# Fitting a nanobody to the helix and loop of an acyl carrier protein

How can one binding surface accommodate both greasy and charged side chains? The site on this acyl carrier protein from Planctomycetota posed that problem. One helix placed methionine and isoleucine among arginine, glutamate and glutamine, and a nearby loop added more charges. Covering nonpolar atoms is generally favorable, whereas covering polar ones carries a cost unless they find new partners.

The target sequence: MMADEIRQAVRTHLLEDVLAGEDPSNLTDDMPLRTSGIIDSMGVIRLTGFLEQRFGIRVEAHETGVENTDTVDAIVSFVESKAD

The starting binder, a 120-residue nanobody: EVQLVESGGGLVQPGGSLRLSCAASGFTFSRSYMAWFRQAPGKEREFVAESNPYGSTNYGASVVGRFTMSRDDSKNTVYLQMNSLRAEDTAVYYCAAVVLTSSGRWLDYWGQGTLVTVSS

Predicted structure:
Amino acid sequence: MMADEIRQAVRTHLLEDVLAGEDPSNLTDDMPLRTSGIIDSMGVIRLTGFLEQRFGIRVEAHETGVENTDTVDAIVSFVESKAD
Amino acid sequence: EVQLVESGGGLVQPGGSLRLSCAASGFTFSRSYMAWFRQAPGKEREFVAESNPYGSTNYGASVVGRFTMSRDDSKNTVYLQMNSLRAEDTAVYYCAAVVLTSSGRWLDYWGQGTLVTVSS
């Protein structure tokens, strides 16, 4: 699974969900999402459902901490680690 | 129609225990993510617990070690076992579900809440 494909899908999800109506250029891949409050706990749960459905991975509830979900870069790395 | 109905709230003494239930209907429960949140007067809603479709759980820092979330797919019900209750646990407790809709989107749904009061 290509990192670019993962990144584009994650960015699209965020821009359709928590960042609906935002200019795509306002979402950078190193921008904090959890620690800034852009994504709350329910947003993380919706993100998890999206990742499992889109990429066929299984995400345990304890794996959705800030370390894996605070930036687009972190989310992409997390998905790559689960897909291997 | 999605429905989430909480029950089991009430008055309990500090150090006591209480078990909340949330009966769910109108969606495929076994493939849904379930959660508990709470809101104390004058405060923002706080994450309490989450259970994914695979039985994995996660807890808020203020409740870990004291609260246990479980789910029973045969009854479309989630539970919150609350032990060692403290005054700061006083809140309205909400059941929430994240559900895959027919459009392919994950949407969140909320129950009406059940009041838990921890007071001597």
């Amino acid at each position: 699974m290509m990192a670019d494909e993962i990144r584009q899908a994650v960015r699209t999800h965020l821009l359709e969900d928590v960042l609906a109506g935002e200019d795509p250029s306002n979402l950078t891949d190193d921008m904090p999402l959890r620690t800034s409050g852009i994504i709350d706990s329910m947003g993380v749960i919706r993100l998890t459902g999206f990742l499992e459905q889109r990429f066929g991975i299984r995400v345990e509830a304890h794996e959705t901490g800030v370390e894996n979900t605070d930036t687009v870069d972190a989310i992409v790395s997390f998905v790559e680690s689960k897909a291997d | 129609e999605v429905q989430l109905v909480e029950s089991g709230g009430g008055l309990v003494q500090p150090g006591g225990s209480l078990r909340l239930s949330c009966a769910a209907s109108g969606f495929t429960f076994s493939r849904s993510y379930m959660a508990w949140f709470r809101q104390a007067p004058g405060k923002e809603r706080e994450f309490v617990a989450e259970s994914n479709p695979y039985g994995s759980t996660n807890y808020g820092a203020s409740v870990v070690g004291r609260f246990t979330m479980s789910r029973d797919d045969s009854k479309n019900t989630v539970y919150l076992q609350m032990n060692s209750l403290r005054a700061e646990d006083t809140a309205v407790y909400y059941c929430a579900a994240v559900v895959l809709t027919s459009s392919g989107r994950w949407l969140d749904y909320w129950g009406q809440g059940t009041l838990v009061t921890v007071s001597s």

All structures and binding outcomes here came from computation, not experiment. Residues are numbered sequentially along each chain, without an antibody numbering scheme. Each candidate carried one mutation and was compared with the running best, initially the starting nanobody.

## CDR1 and CDR2 at the helix and loop

The first candidate changed tyrosine 33 to arginine. In CDR1, the tyrosine had lain against the target's Ile45, Thr48 and Gly49 and hydrogen-bonded to Glu52. The predicted outcome for target engagement was a loss, and tyrosine was retained. Arginine formed a salt bridge with Glu52 and still touched Ile45 and Thr48, but left Gly49. A flat ring probably covered this stretch of helix better than a flexible chain.

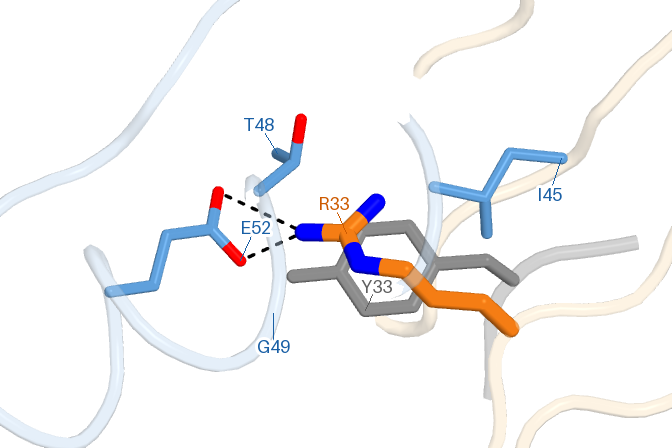
Tyrosine 33 to arginine beside target Ile45, Thr48, Gly49 and Glu52, with the old side chain gray, the new one orange and the target's residues blue. Throughout, dashed lines are the polar contacts of just the one model drawn; some don't hold up in repeat predictions, and the text doesn't count them.

In CDR2, mutation of serine 56 to aspartate replaced a residue that hydrogen-bonded to the target's Glu60 and the backbone of Ala61. The candidate showed essentially no change in predicted affinity and was set aside. Aspartate only grazed the target, and the binder's Asn58 lost contact with Ala61. The serine's hydrogen bonds apparently contributed little net energy, perhaps because water could replace them.

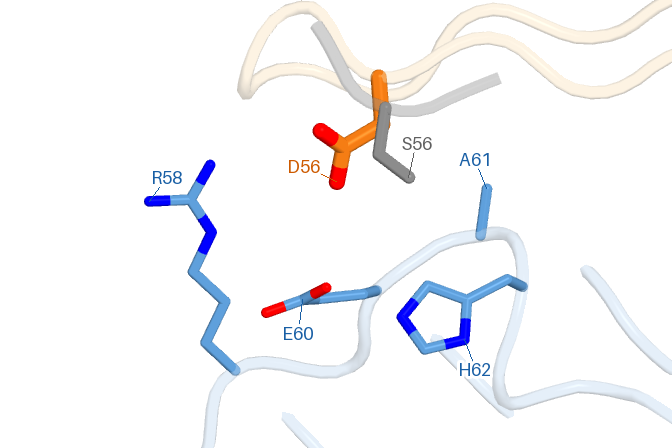
Serine 56 to aspartate near target Arg58, Glu60, Ala61 and His62.

## CDR3 along the helix

The binder's Leu100 rested against the target's Gln53. Changing leucine 100 to valine produced modelled binding equivalent to that of the running best, so leucine stayed. The shorter valine scarcely reached Gln53. Meanwhile, the binder's Trp106 gained packing against the target's His13 and Gln53 but lost its hydrogen bond to the Gly49 backbone, changes that may have offset one another.

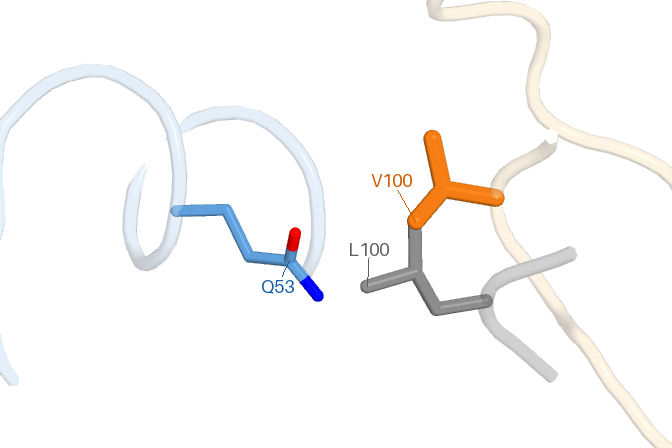
Leucine 100 to valine beside target Gln53.

The same contact with Gln53 was at stake in the mutation of leucine 100 to tyrosine. This left the predicted grip on the target about the same and was not adopted. The ring leaned on Gln53 much as leucine had. With both smaller and larger residues tolerated, the position seemed to lie at a forgiving edge of the interface.

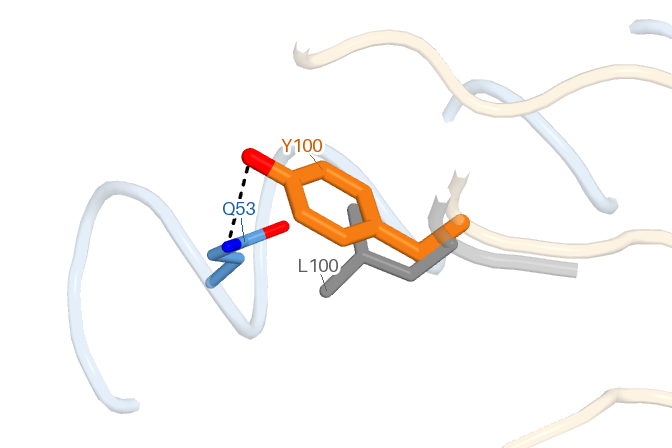
Leucine 100 to tyrosine beside target Gln53.

Next came valine 98 to leucine, at a position nestled against the target's Met42, Ile45 and Arg46. The computed outcome was strongly negative for binding, and valine was kept. No reliable bound arrangement emerged, so the new contacts could not be read. Leucine's extra carbon and different branching may have been too much for a close-fitting space.

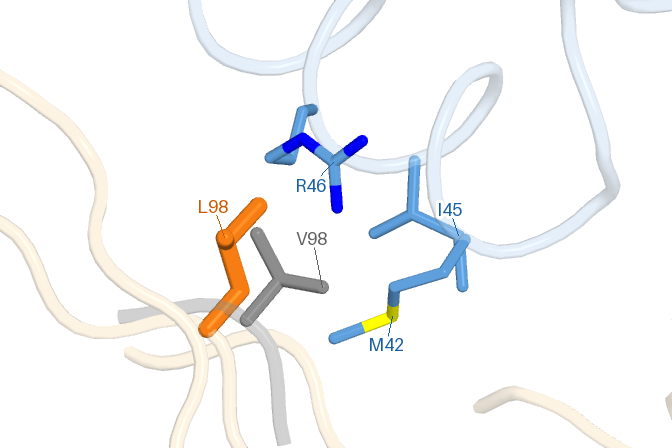
Valine 98 to leucine near target Met42, Ile45 and Arg46.

Mutation of glycine 104 to glutamine added a side chain where the binder had only brushed the target's Gln53. The candidate was predicted to bind about as strongly as the running best, which remained in place. Gln104 hydrogen-bonded to Gln53, and the binder's Arg105 to the backbone of target Glu16. Such bonds may merely have repaid the cost of displacing water.

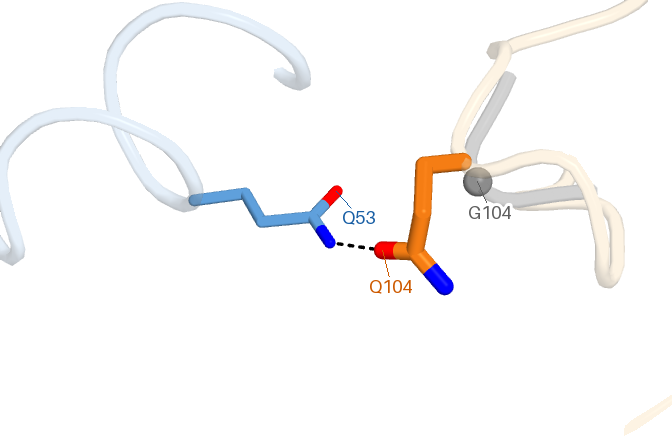
Glycine 104 to glutamine beside target Gln53.

Another candidate changed leucine 107 to valine, at a position with no persistent target contact. The predicted result was an improvement, and this became the running best. Valine made only glancing contact with the target's Arg46, while the binder's Arg105 now lay against Glu16. The benefit was plausibly indirect, with the β-branched residue adjusting how CDR3 was presented.

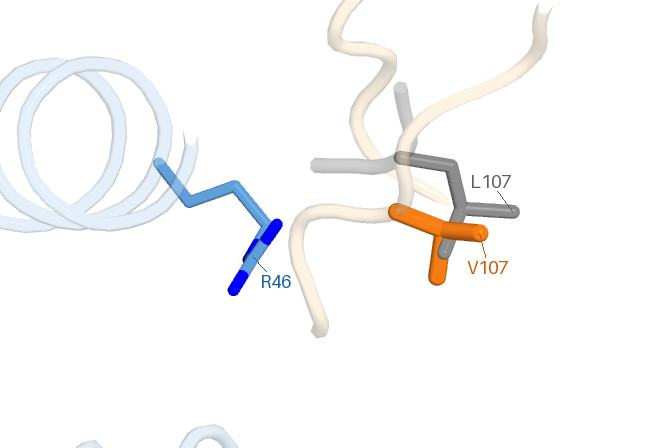
Leucine 107 to valine near target Arg46.

With Val107 in place, valine 98 to leucine was tried again, at the position facing the target's Met42, Ile45 and Arg46. The candidate showed a large loss in predicted affinity and was dropped. This time leucine touched the same residues as valine, but the binder's Trp106 no longer packed against Arg46. Both attempts suggested that added bulk here disturbed the surrounding fit.

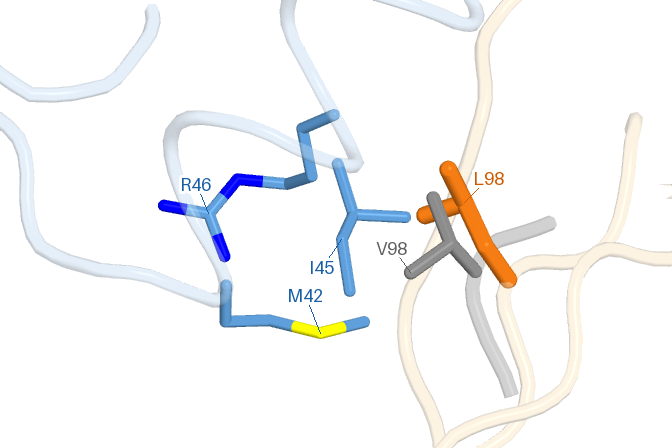
Valine 98 to leucine, in the Val107 background, near target Met42, Ile45 and Arg46.

The neighboring mutation, valine 99 to isoleucine, concerned a residue that did not consistently touch the target. It produced tighter modelled binding and joined Val107 in the running best. Isoleucine made no lasting target contact either, so the contacts did not explain the gain. Better packing within the nanobody was one possibility.

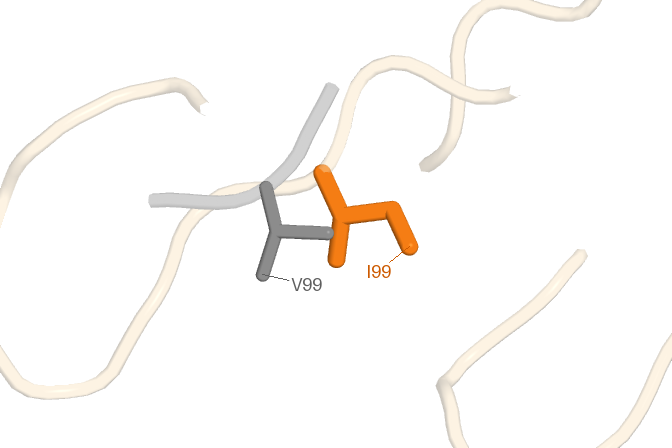
Valine 99 to isoleucine, with no target residue close enough to be drawn.

At the base of CDR3, alanine 96 to glutamate altered a residue that by now lay only lightly against the target's Met42. The mutation greatly loosened the predicted grip and was discarded. The complex could not be modelled with confidence. A likely difficulty was forcing a larger, charged group into nonpolar surroundings beside the methionine.

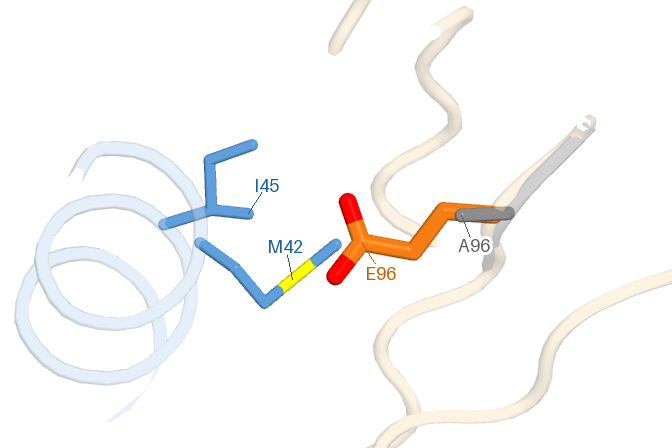
Alanine 96 to glutamate, laid onto the earlier design's pose, near target Met42 and Ile45.

## The contacts around target Glu52 and Arg46

In CDR2, tyrosine 54 to phenylalanine removed the hydroxyl from a ring lying against the target's Glu52 and Arg58. The computed effect on binding was negative, and tyrosine stayed. Phenylalanine preserved the same packing, so no lost contact accounted for the result. A polar tip may simply have suited these charged neighbors better.

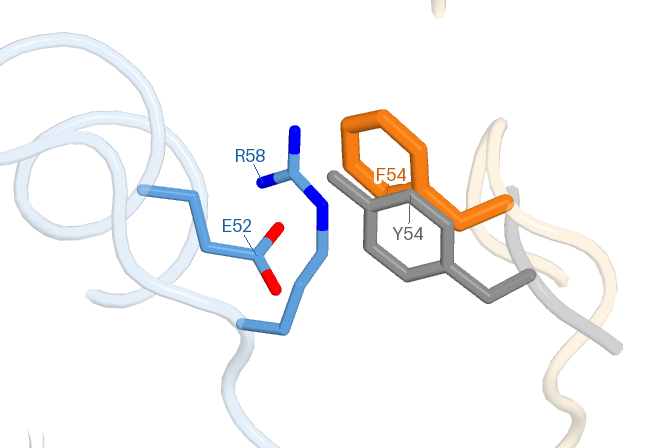
Tyrosine 54 to phenylalanine beside target Glu52 and Arg58.

The binder's Asp108, in CDR3, touched the target's Met42 and formed a salt bridge with Arg46. With aspartate 108 changed to leucine, the candidate was predicted to bind far less strongly than the running best and was rejected. It yielded no dependable model of the complex. Leucine might have suited the methionine, but presumably crowded the arginine while offering it no polar partner.

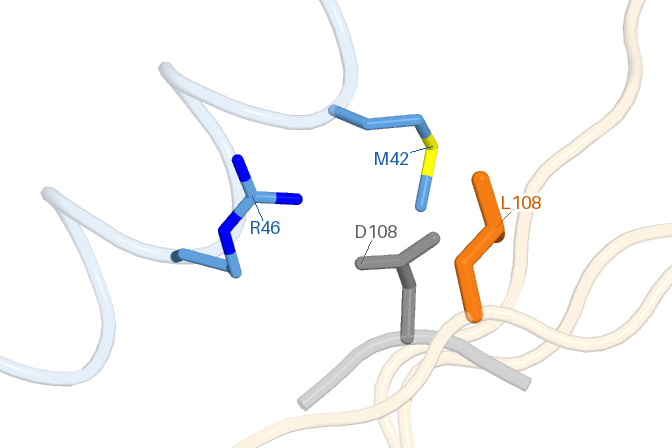
Aspartate 108 to leucine near target Met42 and Arg46.

Mutation of aspartate 108 to serine replaced that same partner of Met42 and Arg46. Predicted engagement of the target showed little change, and aspartate was retained. Serine still touched Met42 and hydrogen-bonded to Arg46, although the binder's Val98 lost contact with Met42. Read alongside leucine, this implied that a small polar group mattered more than a full negative charge.

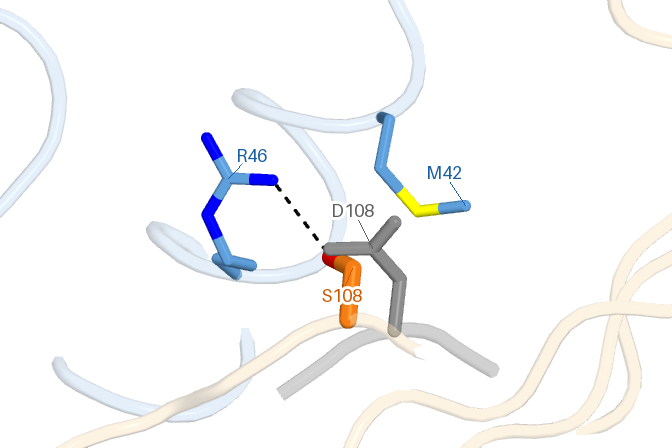
Aspartate 108 to serine beside target Met42 and Arg46.

## The face of the helix and the adjoining turn

In CDR1, tyrosine 33 to isoleucine replaced the ring that covered the target's Ile45, Thr48, Gly49 and Glu52 and hydrogen-bonded to the glutamate. Predicted affinity fell sharply, so tyrosine remained. No trustworthy binding geometry was found. Arginine had offered polarity and isoleucine offered hydrophobicity, but the site appeared to favor tyrosine's combination of a broad face and a polar tip.

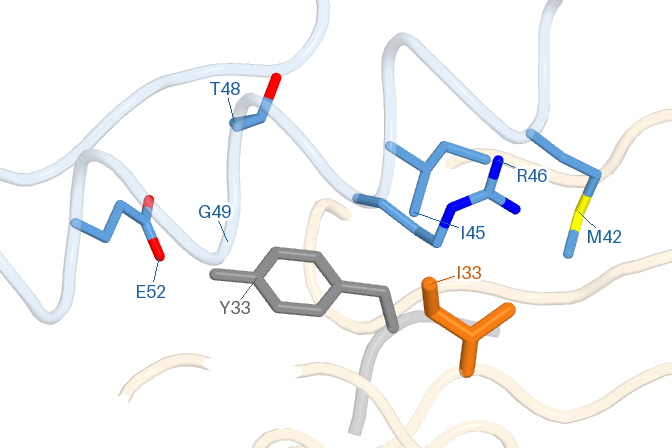
Tyrosine 33 to isoleucine near target Ile45, Thr48, Gly49 and Glu52.

The binder's Glu50, in CDR2, lay against the target's Ile45. Changing glutamate 50 to tyrosine gave roughly equivalent modelled binding and was not carried forward. The ring reached both Ile45 and Ala61, and the binder's Ala96 settled against Met42, but its Tyr54 lost packing on target Glu52. Contact seemed to have been redistributed without net benefit.

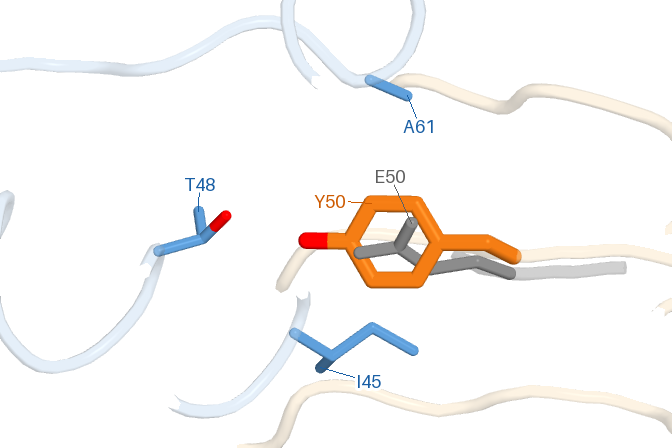
Glutamate 50 to tyrosine near target Ile45, Thr48 and Ala61.

In CDR3, tryptophan 106 to tyrosine exchanged one aromatic residue for another. Tryptophan had covered the target's Arg46, Gly49 and Phe50, hydrogen-bonding to Gln53 and the Gly49 backbone. The mutation severely weakened the predicted grip and was abandoned. Tyrosine touched the same patch but lost the hydrogen bonds, suggesting that the indole's shape and polar geometry mattered beyond aromatic character alone.

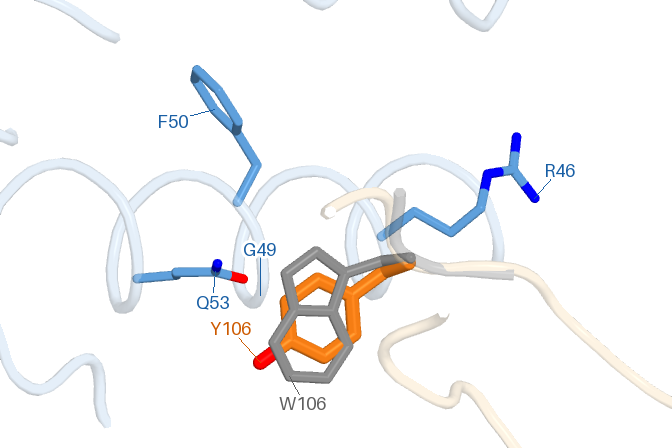
Tryptophan 106 to tyrosine beside target Arg46, Gly49, Phe50 and Gln53.

Mutation of asparagine 58 to isoleucine changed a CDR2 residue resting on the target's Ala61. The computed outcome was strongly unfavorable for binding, and asparagine was kept. Isoleucine still touched Ala61, leaving the large loss unexplained by contacts. The amide may have helped organize CDR2 or kept this region hydrated.

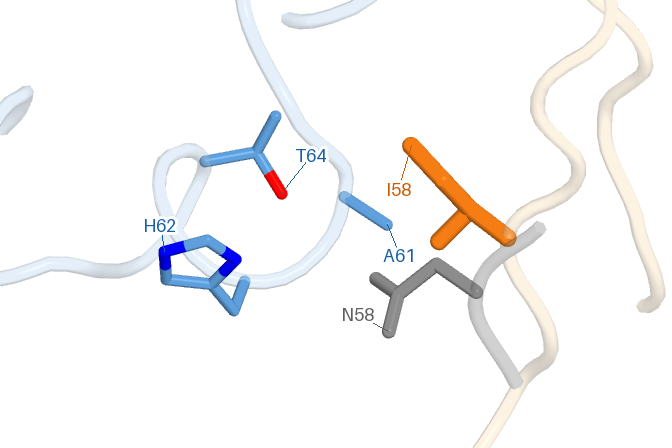
Asparagine 58 to isoleucine near target Ala61, His62 and Thr64.

## CDR2 between the helix and the loop

The next candidate changed tyrosine 54 to arginine, where the ring had lain against the target's Glu52 and Arg58. It was predicted to bind more strongly and became the running best. Arginine formed a salt bridge with Glu52, hydrogen-bonded to the Val59 backbone and packed against Arg58. The binder's Glu50 and Asn58 also gained contact with Ala61 and His62, respectively. These interactions apparently outweighed repulsion from target Arg58, agreeing with the preference for polarity suggested by phenylalanine.

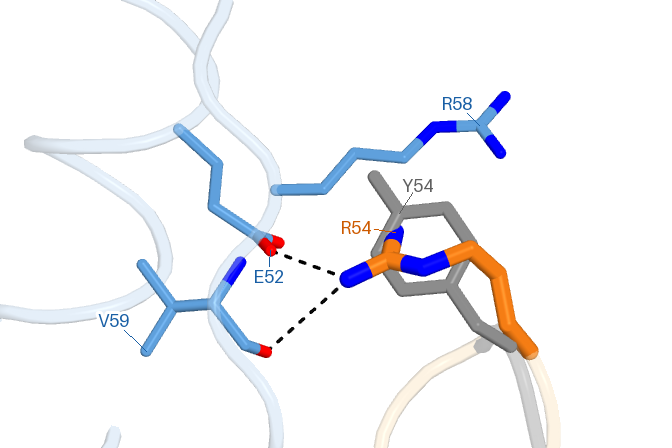
Tyrosine 54 to arginine beside target Glu52, Arg58 and Val59.

Nearby, asparagine 52 to lysine replaced a binder residue that hydrogen-bonded to the backbone of target Val59. The predicted outcome was a loss of binding, and asparagine stayed. Lysine kept that bond and formed a salt bridge with target Glu52. However, the binder's Arg54 lost its own bridge, Tyr33 lost packing on the glutamate, and Glu50 left Ala61. The added cation probably competed for a partner that was already occupied.

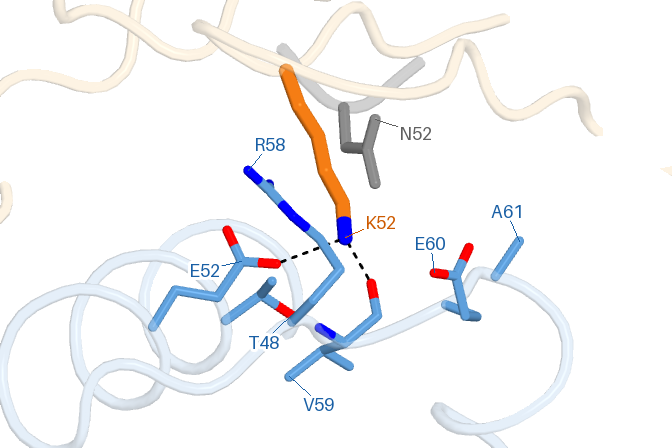
Asparagine 52 to lysine near target Glu52, Arg58, Val59 and Glu60.

## What the target favored

The best design carried leucine 107 to valine, valine 99 to isoleucine and tyrosine 54 to arginine. Its interface was modelled with confidence, and its predicted binding was far better than that of the starting nanobody.

Its sequence: EVQLVESGGGLVQPGGSLRLSCAASGFTFSRSYMAWFRQAPGKEREFVAESNPRGSTNYGASVVGRFTMSRDDSKNTVYLQMNSLRAEDTAVYYCAAVILTSSGRWVDYWGQGTLVTVSS

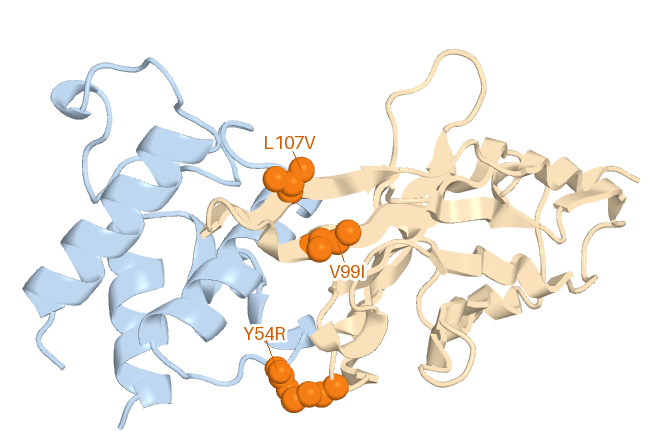
The final complex, with the target pale blue, the binder pale orange and the side chains that differ from the start as orange spheres.

Along the target's helix, the predictions favored closely fitted side chains: Tyr33 over Ile45 and Gly49 with its hydroxyl at Glu52, Trp106 combining broad packing with hydrogen bonds, and compact Val98 and Ala96 near Met42. The framework residues Phe37, Phe47 and Trp110 covered target Ser41 and Met42, although they were never varied.

At the polar positions, the predictions favored aspartate or serine at 108 facing target Arg46, arginine at 54 facing target Glu52, and asparagine at binder positions 52 and 58. Ile99 and Val107 appeared to help indirectly, while positions 50, 56, 100 and 104 tolerated the substitutions tried without clear gain.

The predictions argued against extra bulk at 98, a large charged residue at 96, replacement of the rings at 33 and 106, purely nonpolar side chains at 54, 58 and 108, and a second cation competing for target Glu52.